Shaping a Minibinder for an ArnR1-like Winged Helix Protein

The starting design is an 83-residue helical minibinder that lays its third and fourth helices against the target, an ArnR1-like winged helix-turn-helix domain-containing protein from Thermoplasmata. All structures and binding effects here come from computation rather than measurement.

Target: MNFIIKLLIMEEGFVLSNKFRKVVFNELITSDANARDISKKHHIPLSAVERAIKDLEGAGLIKEDKDRYTLTKEGEKLAEKLKRQMI

Starting binder: SDKELEEILELIKNPKSLDELKKALKKVVEYAKKNPGPAAEKALEKAADEFFKFYDENKDKYDEEDLSAVYSFVFFELKRFAQ

The two are predicted to dock like this:
């Protein structure tokens, strides 16, 4: 039980500890997107966006639907948690 | 053994390098595989706690990209074990 809680804390830090994962995750809170859209909108190299997407997908926080990405249920829970930590 | 775990946790607490830290985290996972059940969960909880402390206390001492990579390594190792 306590170990699972610590994994959830680490999950938050996993997103926040990398600037590209942070940008991609925050973008997907508000809209579905593919890697090219995120790359163009945020002026980030496509390869960096693709790596961040792979990392977030591997963590179970986002999923691909057709050629776009959305938050999973776990990703949505993390998004709600991050909102509560903001002013 | 408890002594084995304490030695591993000390390496997480005071690593000589980020590589030593990563090796120590792998050793905790190996310890957990050998001691399944409550002992494994307790060992991983302690390791996670020591890593959080290290990360917070050492943010300014290491390159940001190197720490991010170590964080990712630790997170995925622990998550894989929990699945």
């Amino acid at each position: 039980m306590n170990f699972i809680i610590k994994l959830l804390i680490m999950e938050e830090g996993f997103v926040l500890s990398n600037k590209f994962r942070k940008v991609v995750f925050n973008e997907l809170i508000t809209s579905d997107a593919n890697a090219r859209d995120i790359s163009k909108k945020h002026h980030i190299p496509l390869s960096a966006v693709e790596r961040a997407i792979k990392d977030l997908e591997g963590a179970g926080l986002i999923k691909e639907d057709k050629d776009r990405y959305t938050l999973t249920k776990e990703g949505e829970k993390l998004a709600e948690k991050l909102k509560r930590q903001m002013i | 053994s408890d002594k084995e775990l304490e030695e591993i946790l000390e390496l997480i607490k005071n690593p000589k390098s980020l590589d030593e830290l990563k090796k120590a985290l792998k050793k905790v996972v190996e310890y957990a595989k050998k001691n399944p059940g409550p002992a494994a969960e307790k060992a991983l909880e302690k390791a996670a706690d020591e890593f959080f402390k290290f990360y917070d206390e050492n943010k300014d001492k290491y390159d940001e990209e190197d720490l991010s990579a170590v964080y990712s390594f630790v997170f995925f190792e622990l998550k894989r074990f929990a699945q």

On binder helix 3, Leu44 rests on target Phe3, while Glu45, Ala48 and Asp49 gather around target Lys6. Binder Phe51, Phe52, Tyr71, Val74, Phe75 and Leu78 surround target Met10. On helix 4, Ser68 and Ser72 hydrogen-bond to target Arg21, Phe76 lies on target Phe14, Gly58 and Ala59, and Lys79 pairs with target Glu74. Each round makes swaps in the running best, initially this design, and is compared with it.

1. A40G/K46E/Y55F leaves predicted binding about the same. Binder positions 40 and 46 make no steady contact before or after, and residue 55 only grazes target Ser17 with or without its hydroxyl, so these helix 3 sites seem peripheral. The starting design stays.

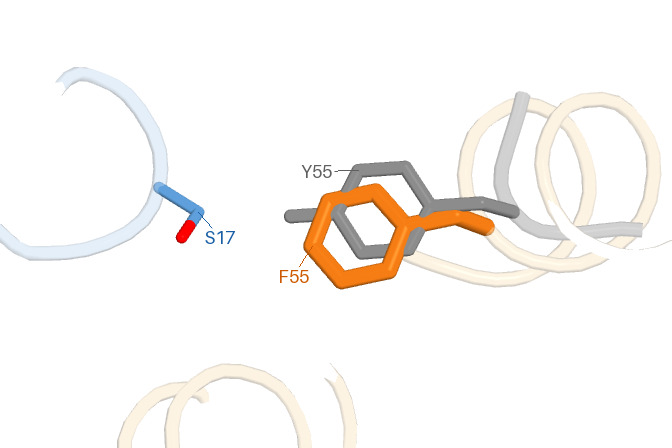
Y55F near target Ser17, with the old side chain gray, the new one orange and target residues blue. The close-ups each come from a single predicted structure, whose polar contacts are dashed; a bond that most other predictions lack is treated as absent in the text.

2. With L44T/S68R/F76M, predicted binding is weaker. Thr44 still meets target Phe3, but Arg68 loses the serine's hydrogen bond to target Arg21, and Met76 keeps Gly58 and Ala59 while losing Phe14. A positive charge near Arg21 may be unwelcome, though no single swap can be blamed. None is kept.

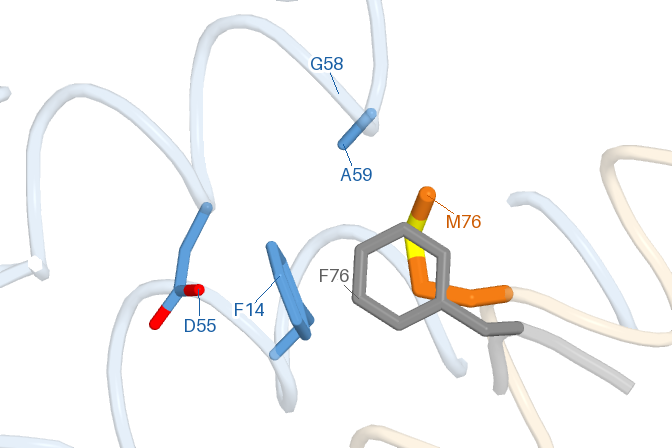
F76M beside target Phe14, Asp55, Gly58 and Ala59.

3. E41M/A48V/F75N makes predicted binding much weaker, and the binder can no longer be placed reliably. Binder Glu41 was marginal and Ala48 touched target Lys6, but Phe75 spanned target Met10, Glu11, Phe14 and Ala59. Trading that broad ring for a small polar amide is the likeliest cost. The swaps are dropped.

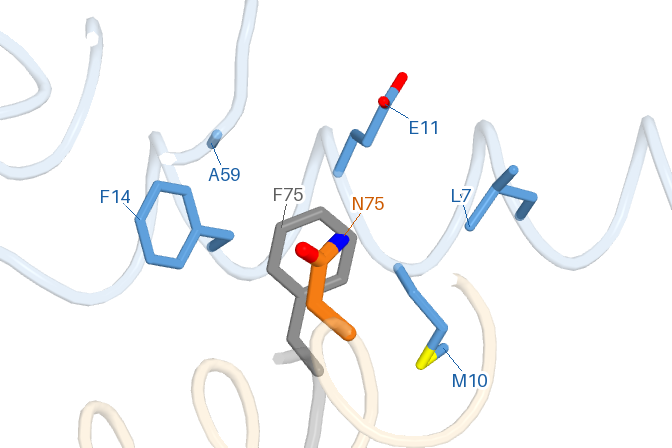
F75N among target Leu7, Met10, Glu11, Phe14 and Ala59.

4. Predicted binding is far weaker for L44M/F51R/Y71I, with no trustworthy pose. Besides altering the contact with target Phe3, this puts a charge where binder Phe51 covered target Met10 and removes Tyr71's hydrogen bond to the Met10 backbone. Either of those two changes could plausibly disrupt the site. The starting design remains.

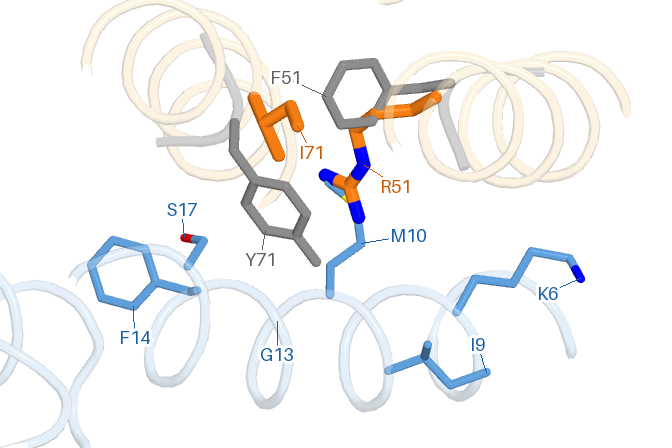
Y71I and F51R, laid onto the earlier design's pose, near target Met10, Gly13 and Phe14.

5. A48I/S68G/F76L gives stronger predicted binding. Ile48 reaches target Phe3 as well as Lys6, probably filling space that alanine left open. Gly68 gives up the bond to target Arg21, and Leu76 holds only Ala59. Meanwhile binder Glu45 and Lys79 gain salt bridges to target Lys6 and Glu11, and Leu78 loosens. The credit cannot be divided, and all three swaps enter the running best.

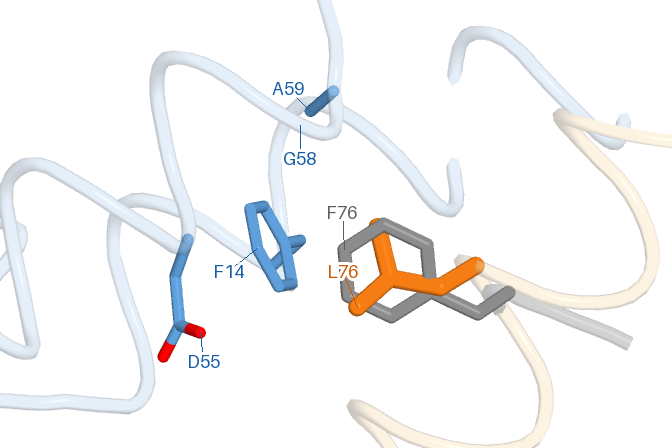
F76L beside target Phe14, Asp55, Gly58 and Ala59.

6. After I48L/L76F/L78I, predicted binding is much weaker. Leu48 keeps target Phe3 and Lys6, Phe76 regains Phe14 and Gly58, and Ile78 settles against Phe3, Leu7 and Met10. These contacts do not explain the drop, although binder Glu45 does lose its salt bridge to Lys6, and Glu41 a hydrogen bond to the target Met1 backbone. The round 5 design stands.

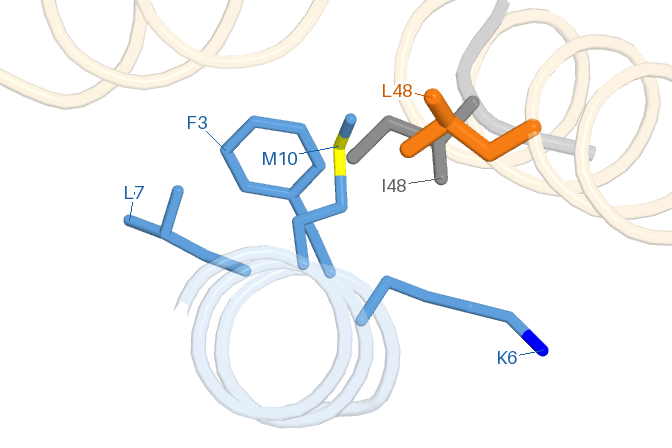
I48L among target Phe3, Lys6, Leu7 and Met10.

7. I48V/F52L/L78H leads to weaker predicted binding. Val48 adds a contact with target Met10, but Leu52 loses Ile9, and His78 brings a polar ring against Phe3. The same Glu41 and Glu45 bonds disappear. Poorer coverage of this greasy surface may be responsible, and the variant is set aside.

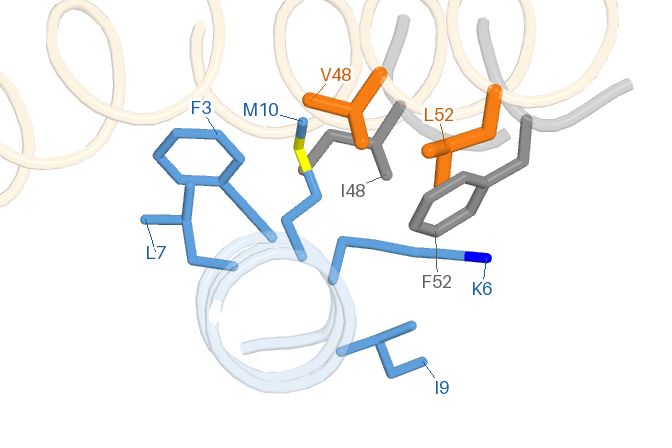
I48V and F52L near target Phe3, Lys6, Ile9 and Met10.

8. For I48V/Y71A/L76Y, predicted binding is far weaker and the pose is uncertain. Alanine can supply neither binder Tyr71's side-chain hydrogen bond nor its broad cover of target Met10, Gly13 and Phe14. That loss is a likely cause, though position 48 also shrinks and position 76 grows beside target Ala59. Nothing carries forward.

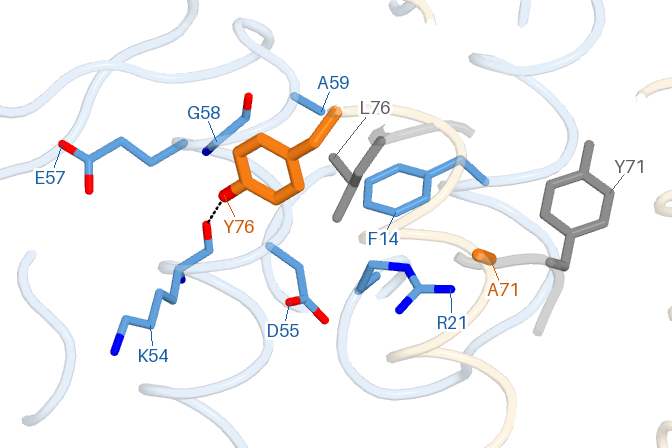
L76Y and Y71A with target Phe14, Arg21, Asp55, Gly58 and Ala59.

9. L44N/F52Q/K79W yields much weaker predicted binding and no dependable placement. Polar amides replace the binder's hydrophobic contacts with target Phe3, Ile9 and Met10, and tryptophan cannot form Lys79's salt bridges to target Glu11 and Glu74. Any of these mismatches could matter. All are discarded.

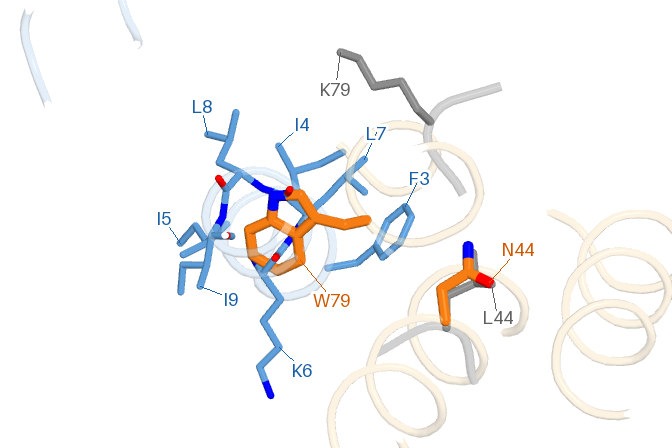
K79W and L44N, laid onto the earlier design's pose, with target residues Phe3 through Ile9.

10. Predicted binding becomes far weaker with I48Y/S72W, and no convincing complex forms. Binder Ile48 sat against target Phe3 and Lys6, and Ser72 against Phe14 and Arg21. Large rings at these close contacts probably crowd the helices apart. The running best is unchanged.

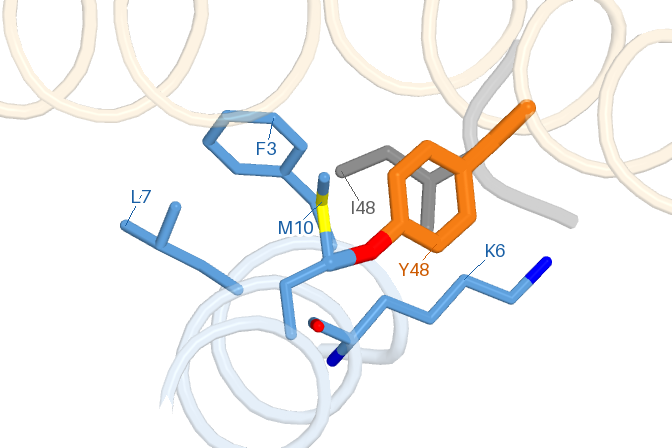
I48Y among target Phe3, Lys6, Leu7 and Met10.

11. D49G/F81L produces much weaker predicted binding. Gly49 loses the salt bridge to target Lys6, and Leu81 fails to keep the phenylalanine's contact with target Phe3. Binder Glu45 also slips off Lys6, suggesting that this end of the interface loosens; glycine may destabilize helix 3 too. Neither swap is kept.

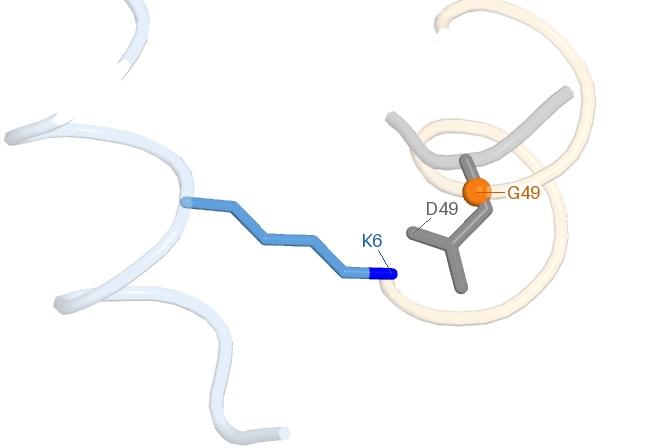
D49G next to target Lys6.

12. Y55L/Y71H has little effect on predicted binding. Binder position 55 loses only a glancing touch on target Ser17. His71 gives up packing on target Met10 and Phe14 but keeps Gly13 and the hydrogen bond to the Met10 backbone. Set against rounds 4 and 8, this suggests that a ring able to donate that bond matters more than its size. The round 5 design stays.

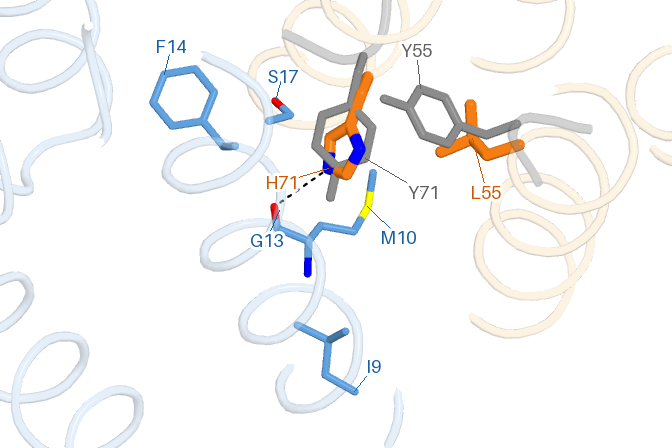
Y71H and Y55L near target Met10, Gly13, Phe14 and Ser17.

13. With I48R/F51L/F75Q, predicted binding is far weaker and the binder finds no reliable position. Arg48 brings a positive charge toward target Lys6, Leu51 removes a ring from Met10, and Gln75 replaces the phenylalanine that reached from Leu7 to Ala59. As in round 3, a polar residue at 75 is a suspect, but is not tested alone. The swaps are dropped.

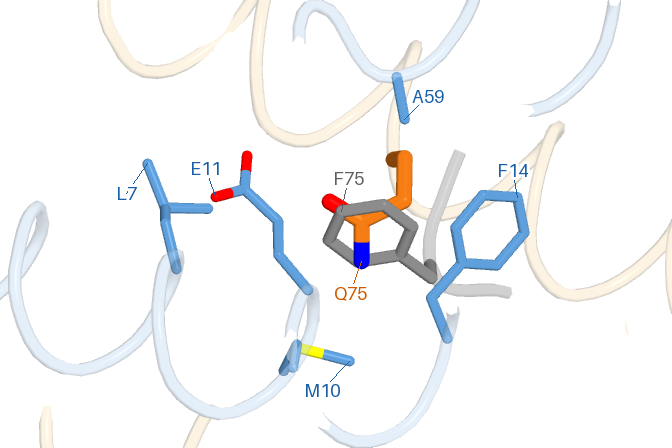
F75Q among target Leu7, Met10, Glu11, Phe14 and Ala59.

14. F51Y/E65D/L76F results in weaker predicted binding. Asp65 gains a salt bridge to target Arg51 and Phe76 recovers Phe14 and Gly58, but the pose shifts. Tyr51 leaves target Met10 for Ser17, and binder Glu41 and Glu45 lose their bonds to the target's first two residues. The added hydroxyl may fit poorly beside Met10. The running best holds.

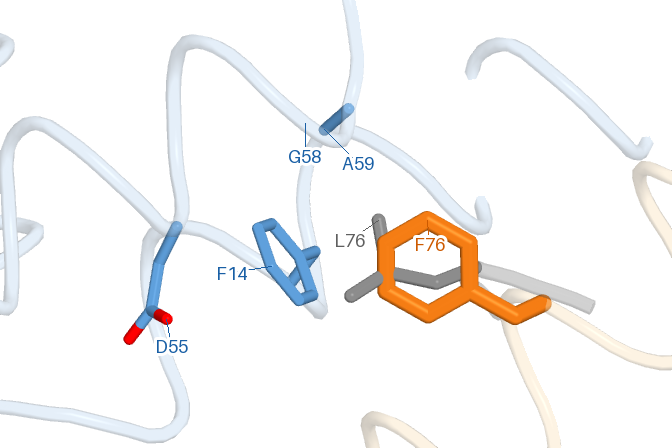
L76F beside target Phe14, Asp55, Gly58 and Ala59.

15. Predicted binding is stronger with K34R/S72A. Binder position 34, on helix 2, makes no steady contact either way. Ala72 stays on target Phe14 but loses the hydrogen bond to Arg21, which now bonds to the backbone of binder Gly68. Binder Tyr71 also gains target Ser17. A small, helix-favoring methyl group may let the surfaces sit more snugly. Both swaps join the running best.

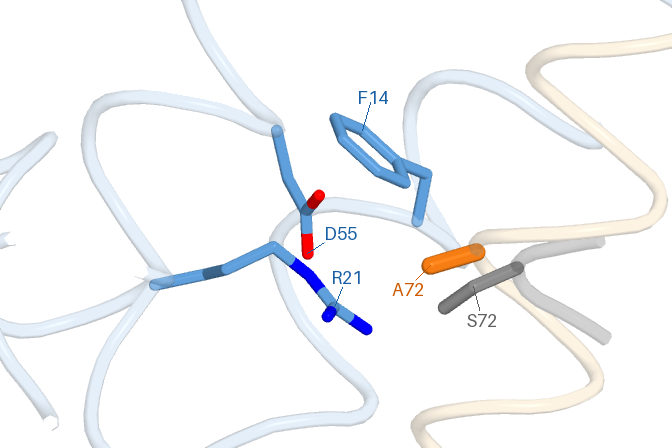
S72A with target Phe14, Arg21 and Asp55.

16. I8L/P38E/A69D makes predicted binding stronger. Binder positions 8 and 38 have no steady target contact before or after, and Asp69 only brushes target Arg51, which alanine did not reach. Charge attraction or a steadier binder fold might help, but the contacts offer little explanation. All three are kept.

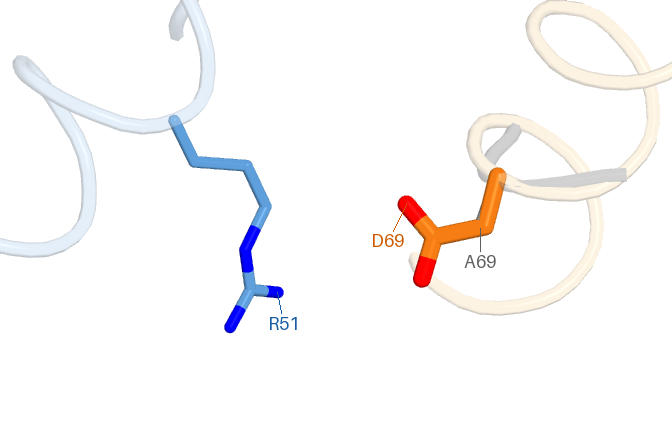
A69D near target Arg51.

The round 16 design is the best overall, with a confidently modelled interface and far stronger predicted binding than the start. It carries I8L/K34R/P38E/A48I/S68G/A69D/S72A/F76L.

Final binder: SDKELEELLELIKNPKSLDELKKALKKVVEYAKRNPGEAAEKALEKAIDEFFKFYDENKDKYDEEDLGDVYAFVFLELKRFAQ

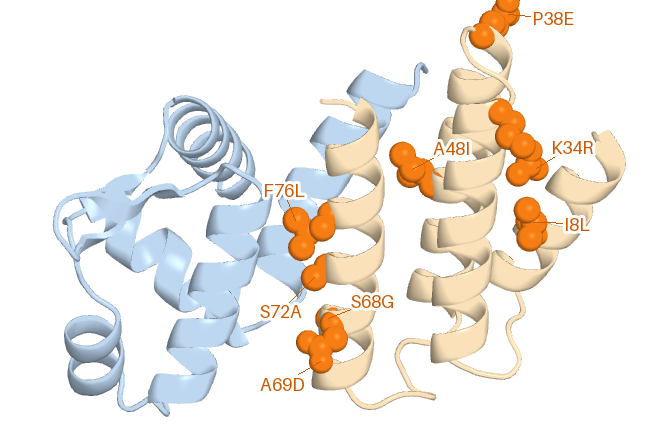
The final complex, with the target pale blue, the binder pale orange and side chains that differ from the start as orange spheres.

Because swaps always came in groups, the preferences at single positions are inferences. The predictions favor a hydrophobic core around target Phe3, Met10 and Phe14, built from binder Leu44, a medium branched Ile48, and Phe51, Phe52 and Phe75. Position 71 appears to need a ring that can hydrogen-bond to the Met10 backbone, either tyrosine or histidine. Small residues at 68 and 72 suit the surface by target Arg21 and Phe14, and leucine serves at 76.

At the rim, the predictions favor complementary charge: binder Glu45 and Asp49 beside target Lys6, Lys79 between target Glu11 and Glu74, and possibly Asp69 toward target Arg51. They disfavor polar or charged side chains in the core, large rings at 48 and 72 together, and stripping contacts from target Phe3 and Lys6.